Side-chain replacements in a nanobody designed against TusB

The target was the sulfurtransferase TusB from Desulfovibrionaceae: MEQVLVKVYGSITPADDALLRAAQSVAEEAVSLSGDMLLVSHEGIYFMMEDFLAAIKPCLRAGCEGRIDYIDVDEWTLTRYWIRDGIITHSTAGLNHVMDHSGH

The starting nanobody, numbered sequentially along its chain, was: EVQLVESGGGLVQAGGSLRLFCAASGFTLSDYRMAWLRQAPGKRREWVALIYKSGTAYYADSVKDRFTISRDNAKNTVSLQMNSLKPEDTAIYFCARISYGGAALWGQGTQVTVSS

This is the structural model for those sequences.
Amino acid sequence: MEQVLVKVYGSITPADDALLRAAQSVAEEAVSLSGDMLLVSHEGIYFMMEDFLAAIKPCLRAGCEGRIDYIDVDEWTLTRYWIRDGIITHSTAGLNHVMDHSGH
Amino acid sequence: EVQLVESGGGLVQAGGSLRLFCAASGFTLSDYRMAWLRQAPGKRREWVALIYKSGTAYYADSVKDRFTISRDNAKNTVSLQMNSLKPEDTAIYFCARISYGGAALWGQGTQVTVSS
């Protein structure tokens, strides 16, 4: 059975070829385009998140919006990266806390 | 100041062994998930081995059963024993401290070159 220690899910829109190529250069198997939306989907032992963010940041323009959730199964935490107007911010919370409040 | 310094790289023949070391300063290494990453010429950096706070270790499929990550809390170091080296293992090896959300800090790296 494959170990899943990290889950990464999210999307960025609008995405162009430059953004897609930048994301693919780090995590080719985890990214795809759906229309003008870049989708990120990964489950595994490790995700090169620092390199991923560094690669896509120069390709984020004003008007880019998105959210990428990084779930650490071992620490049981969620780090949510927001992209708003091309700027990346983030916060981290315990999943027990998130699960208790969201119910969803 | 937080710093990671890798050492122990060098030139080795295929089939040989090498041990890398990573010295941490400015933080207690055992309080963090630590990783070895590598970057081969013309390729993006990839993860190689992880050691969790608990001491549990994980390995990329390409190095499993050949590489062993370990930690020495008294010396505040993490190491990577590399056995049965292949030319494909040629890369700059980085020691990384992993924080929430996959944020990472690494040193300057140490070169490993495996000749055929």
């Amino acid at each position: 059975m494959e170990q899943v220690l990290v889950k990464v899910y999210g999307s960025i829109t609008p995405a162009d070829d430059a953004l897609l190529r930048a994301a693919q250069s780090v995590a080719e198997e985890a990214v795809s385009l759906s229309g003008d939306m870049l989708l990120v989907s990964h489950e595994g032992i490790y995700f090169m998140m620092e390199d991923f963010l560094a690669a896509i940041k120069p390709c984020l323009r004003a008007g880019c919006e998105g959210r990428i959730d990084y779930i650490d199964v071992d620490e049981w935490t969620l780090t949510r990266y927001w992209i708003r107007d091309g700027i990346i911010t983030h916060s981290t919370a315990g999943l027990n806390h998130v699960m208790d409040h969201s119910g969803h | 100041e937080v710093q990671l310094v890798e050492s122990g790289g060098g030139l080795v023949q295929a089939g040989g062994s090498l041990r890398l070391f990573c010295a941490a300063s400015g933080f207690t290494l055992s309080d963090y998930r630590m990783a070895w990453l590598r970057q081969a010429p013309g390729k993006r950096r990839e993860w190689v081995a992880l050691i969790y706070k608990s001491g549990t270790a994980y390995y990329a499929d390409s190095v499993k059963d050949r590489f062993t990550i370990s930690r020495d809390n008294a010396k505040n170091t993490v190491s990577l024993q590399m056995n049965s080296l292949k030319p494909e293992d040629t890369a700059i090896y980085f020691c990384a401290r992993i924080s929430y959300g996959g944020a990472a800090l690494w040193g300057q790296g140490t070169q490993v070159t495996v000749s055929s």

All structures and outcomes reported here were computed predictions, and no affinity was measured.

The first candidate replaced Y with V at position 58, in CDR2, where the ring had packed against target L5 and I45. Predicted affinity fell sharply relative to the starting design, which remained the current lead. V58 only grazed I45, probably because valine was too short to cover this hydrophobic patch.

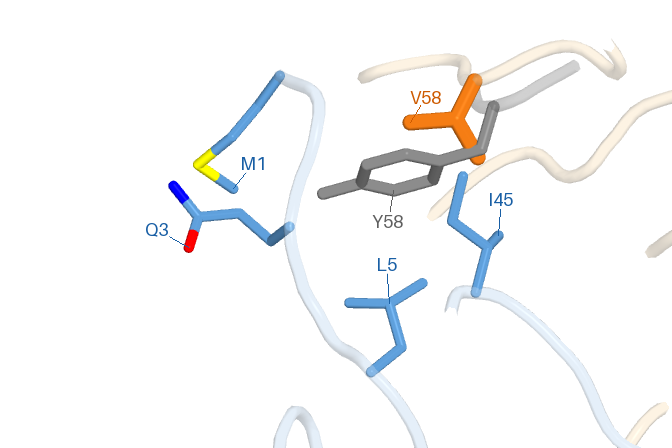
Y to V at position 58 beside target L5 and I45, with the old side chain gray, the new one orange and target residues blue. Only one of the repeated predictions is pictured each time, with dashes for its possible hydrogen bonds; the text follows the consensus of the predictions, so the two can differ.

The next candidate combined R to Y at position 33, in CDR1, with G to S at position 102, in CDR3. R33 had formed salt bridges with target D72 and D74, while G102 had brushed target M49, E50 and Y70. Modelled association deteriorated greatly, and no reliable bound arrangement emerged. Either the lost charge pairing or crowding at position 102 could have been responsible.

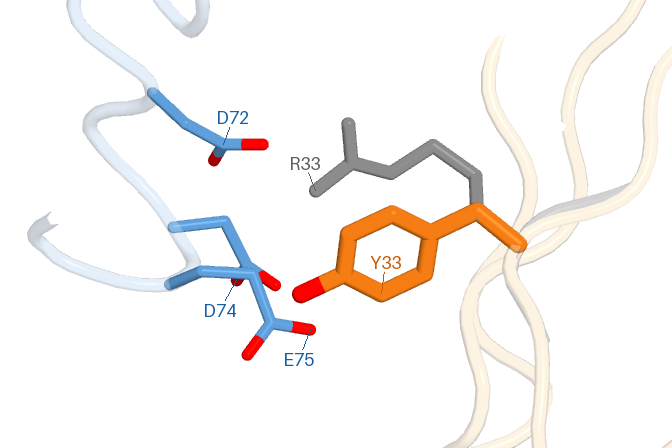
R to Y at position 33, overlaid on the earlier pose, near target D72, D74 and E75.

Y to L at position 52 altered a CDR2 residue that had rested on target L5 and D74. The predicted verdict was improved binding, and this candidate became the current lead. L52 retained only the packing on D74, so the contacts did not explain the gain.

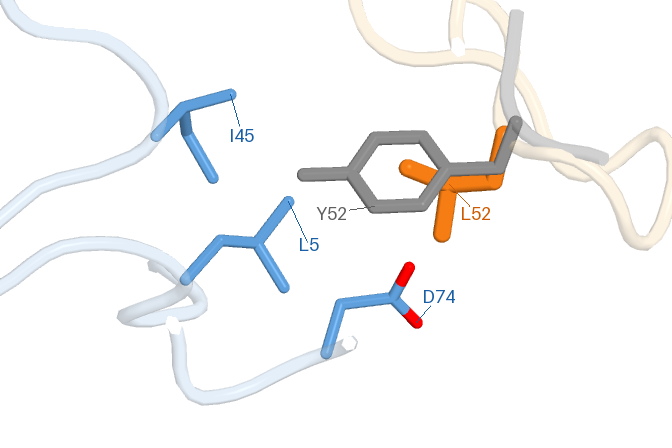
Y to L at position 52 near target L5, I45 and D74.

I to S at position 98 changed a CDR3 side chain that had packed on target Y46. Computed affinity fell, and the replacement was dropped. S98 scarcely reached Y46, although binder A35 now touched it. A small polar group was probably a poor substitute for isoleucine against the aromatic ring.

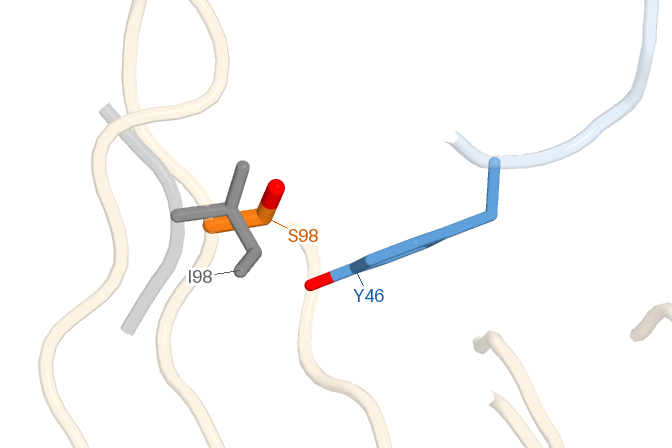
I to S at position 98 beside target Y46.

L to N at position 52 was paired with G to Y at position 101, in CDR3. L52 had packed on target D74, and the G101 backbone had hydrogen-bonded to target T79 and Y81. Predicted affinity dropped far below that of the current lead. N52 made little contact with D74, while Y101 kept the Y81 bond but merely packed on T79. Binder R45 also lost its salt bridge to target D51, suggesting a wider shift that could not be assigned to either replacement.

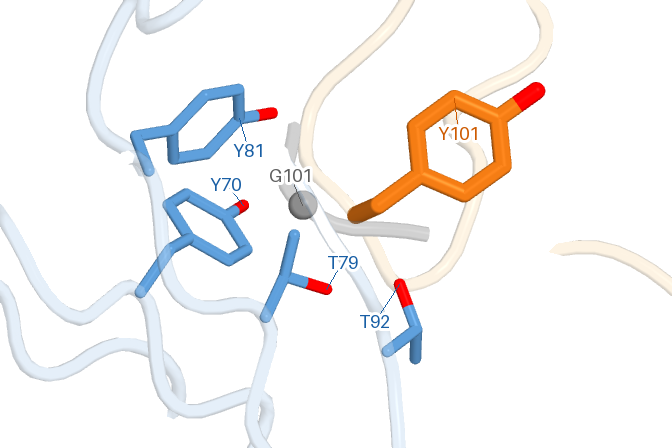
G to Y at position 101 near target Y70, T79, Y81 and T92.

G to R at position 101 changed the same glycine alone, again at its bonds to target T79 and Y81. Association appeared much weaker in the model. R101 packed on target Y70 and H90 and hydrogen-bonded to H90, but both original bonds disappeared. The long side chain probably displaced the loop from the target's strands.

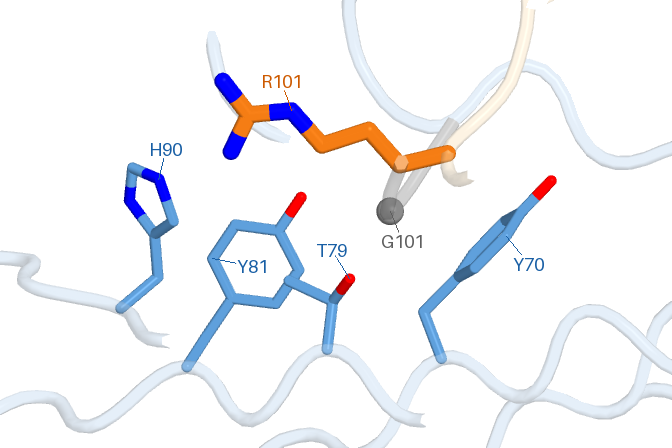
G to R at position 101 near target Y70, T79, Y81 and H90.

A to S at position 104 concerned a CDR3 residue whose backbone had hydrogen-bonded to target E50. The computed verdict was greatly reduced binding, and alanine was retained. S104 held no stable target contact, and binder G101 lost both of its backbone bonds. The added hydroxyl may have favored a different loop conformation.

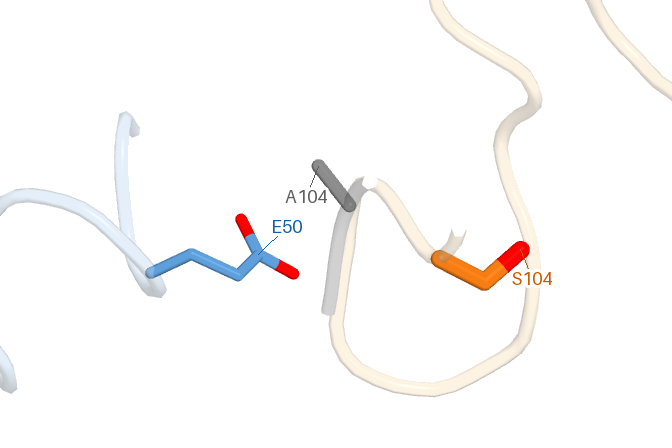
A to S at position 104 beside target E50.

Another candidate carried A to L at position 104, the same site of backbone bonding to target E50. Predicted affinity rose, making it the current lead. L104 preserved the bond and added packing on E50, plausibly against the nonpolar stem of the glutamate. Binder R33 gained a salt bridge to target E75, while binder L37 and L50 lost their packing on target Y46.

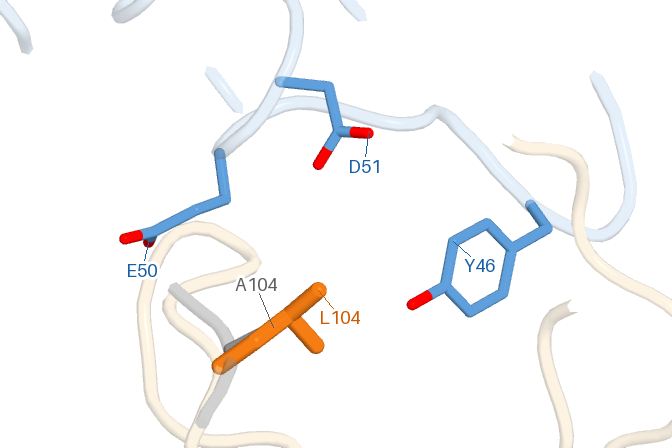
A to L at position 104 near target Y46, E50 and D51.

M to P at position 34, in CDR1, was combined with L to Y at position 52, restoring the original tyrosine. M34 had made no stable target contact, and L52 had packed on target D74. Modelled affinity rose, and both replacements passed into the current lead. Y52 packed on target L5 and D74 and hydrogen-bonded to the backbone of target I45, while binder L50 now packed on target I45 and Y46. P34 made no stable contact either, so any contribution from it was presumably indirect. This comparison did not separate the two effects.

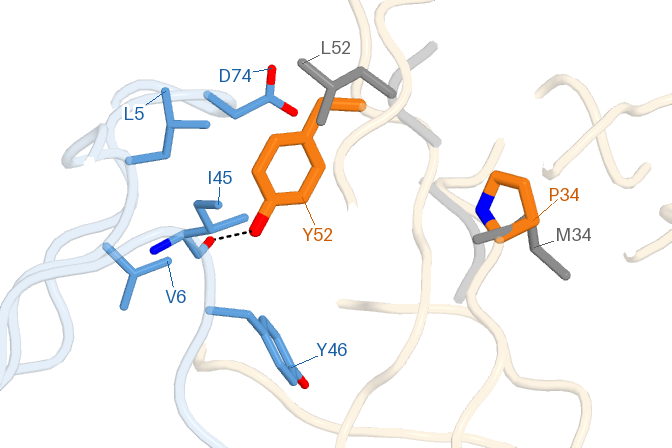
L to Y at position 52 and M to P at position 34, with target L5, I45, Y46 and D74.

L to R at position 50 and Y to A at position 58 were introduced together in CDR2. L50 had lain against target I45 and Y46, and Y58 against target Q3, L5 and I45. Predicted association deteriorated severely, leaving no dependable pose. Placing a charge on a hydrophobic patch and removing the neighboring ring were both plausible causes.

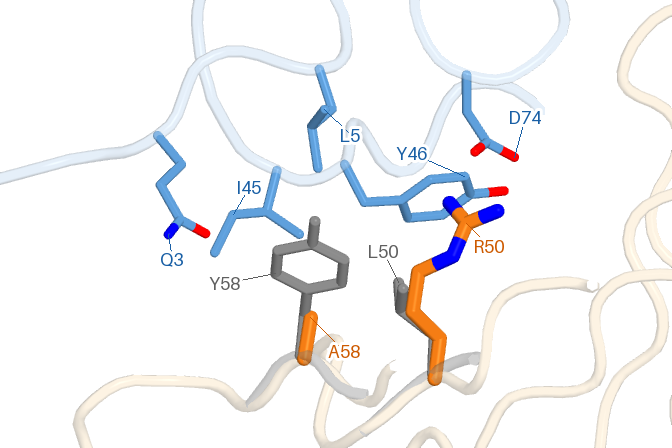
L to R at position 50 and Y to A at position 58, overlaid on the earlier pose, near target L5, I45 and Y46.

G to Y at position 102 added a ring where the current lead's backbone had hydrogen-bonded to target Y46. The prediction was for much poorer binding, and glycine was kept. The complex could not be modelled with confidence, possibly because the site had no room for a ring.

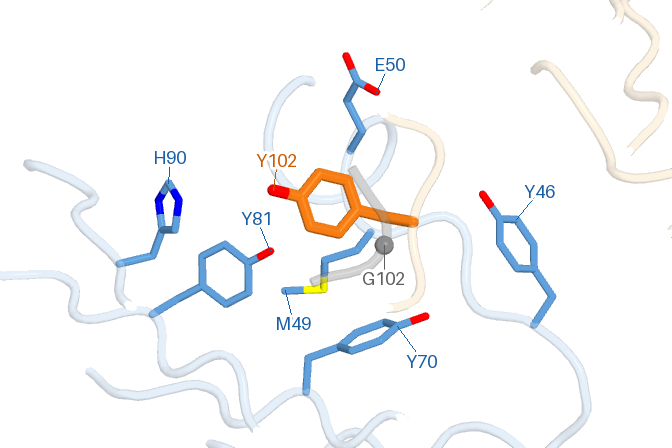
G to Y at position 102 near target Y46, M49, Y70 and Y81.

G to K at position 102 placed a flexible, charged side chain at that same link to target Y46. Computed affinity fell steeply, and the binder found no convincing position on the target. Flexibility apparently did not compensate for the added bulk.

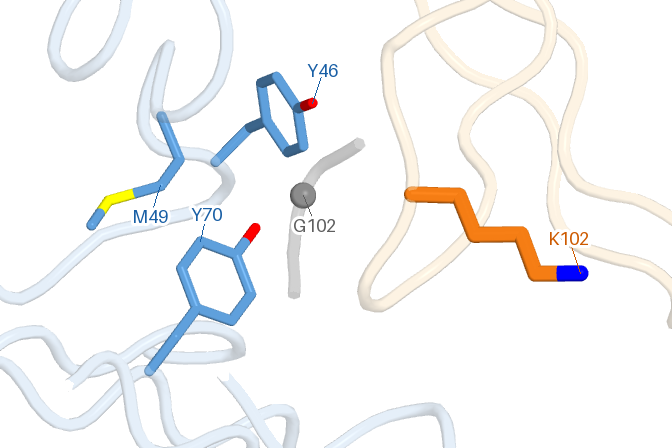
G to K at position 102, overlaid on the earlier pose, near target Y46, M49 and Y70.

Y to F at position 52 accompanied A to Y at position 103, in CDR3. Y52 had packed on target L5 and D74 and bonded to the target I45 backbone, whereas A103 had only grazed target E50. Predicted affinity fell far short of the current lead's. F52, lacking the hydroxyl, kept only the L5 contact, and binder K53 lost its hold on D74. Y103 packed on target E50, L53 and Y81. The lost CDR2 contacts may have outweighed this new packing, or the ring at position 103 may itself have been disruptive.

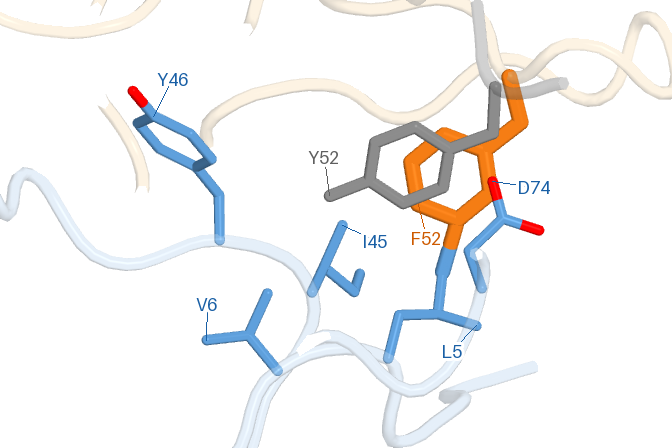
Y to F at position 52 near target L5, I45 and D74.

G to W at position 101 put the largest side chain on the residue whose backbone had bonded to target T79 and Y81. Modelled association worsened greatly, and no trustworthy pose was obtained. As with tyrosine and arginine, bulk probably hindered the loop's close approach.

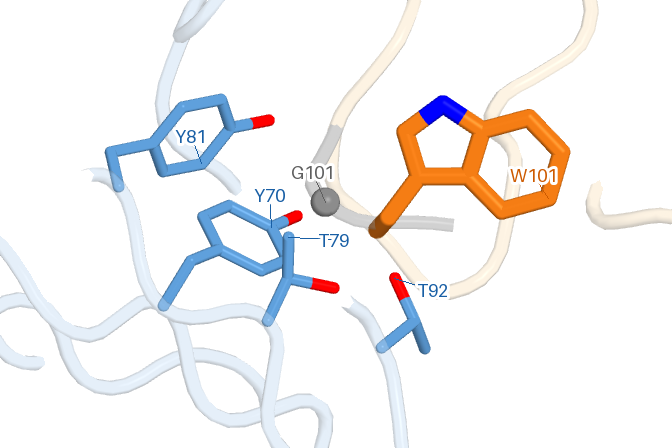
G to W at position 101 near target Y70, T79, Y81 and T92.

G to N at position 102 introduced a modest polar side chain at the backbone bond to target Y46. The predicted verdict was sharply reduced binding, with the placement of the binder unresolved. Every replacement here had given this result, suggesting that the site required glycine's small size or its unusual backbone angles.

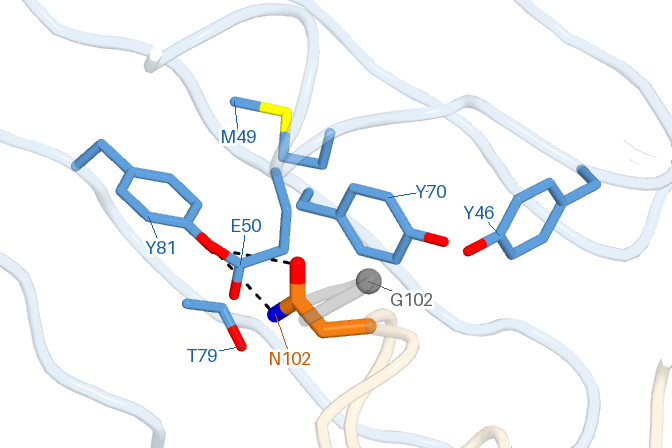
G to N at position 102 near target Y46, M49, E50 and Y70.

Y to L at position 52 was then repeated with P34 and L104 present, removing the ring that had contacted target L5, I45 and D74. Computed affinity fell, and tyrosine was retained. L52 packed only on D74, while binder R33 lost target E75 and binder L50 lost I45. Because the same replacement had helped earlier, the preference probably depended on the rest of the binder.

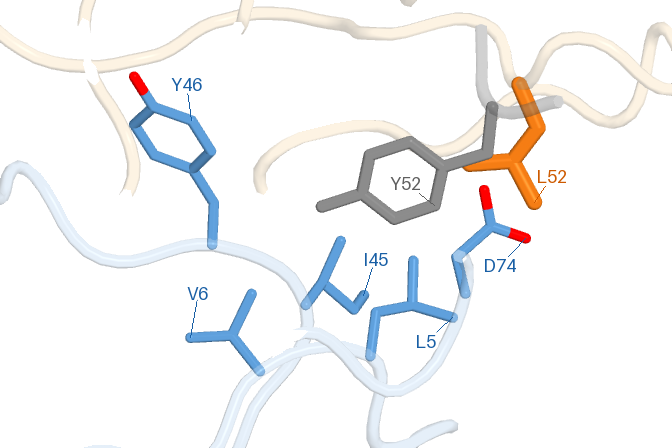
Y to L at position 52 near target L5, V6, I45, Y46 and D74.

The best design overall carried M to P at position 34 and A to L at position 104. It had a confidently modelled interface and was predicted to bind far better than the starting design.

Its sequence was: EVQLVESGGGLVQAGGSLRLFCAASGFTLSDYRPAWLRQAPGKRREWVALIYKSGTAYYADSVKDRFTISRDNAKNTVSLQMNSLKPEDTAIYFCARISYGGALLWGQGTQVTVSS

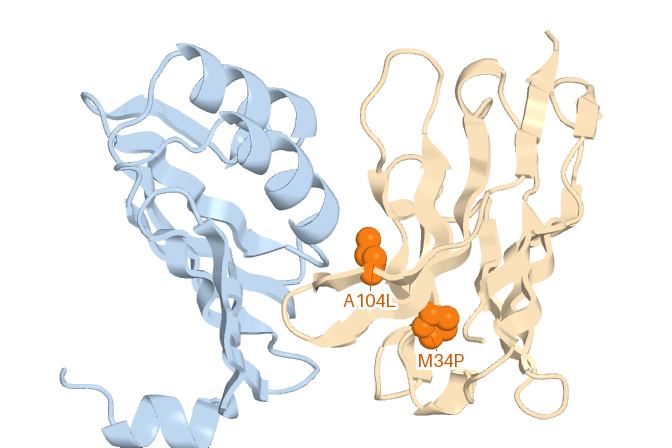
The final complex, with the target pale blue, the binder pale orange and side chains differing from the start as orange spheres.

Overall, the predictions favored large hydrophobic or aromatic side chains over target L5, I45 and Y46, supplied by binder W47, L50, Y58 and I98. Tyrosine was preferred at position 52 once P34 and L104 were present. The acidic target residues D72, D74 and E75 were met by binder R33 and K53, and target E29 and D51 by framework R44 and R45, although none of these charges was tested alone. In CDR3, the predictions favored glycine at positions 101 and 102, bonding through the backbone to target T79, Y81 and Y46, and leucine at position 104 against target E50. They disfavored added side chains at either glycine, smaller residues at positions 58 and 98, and serine at position 104.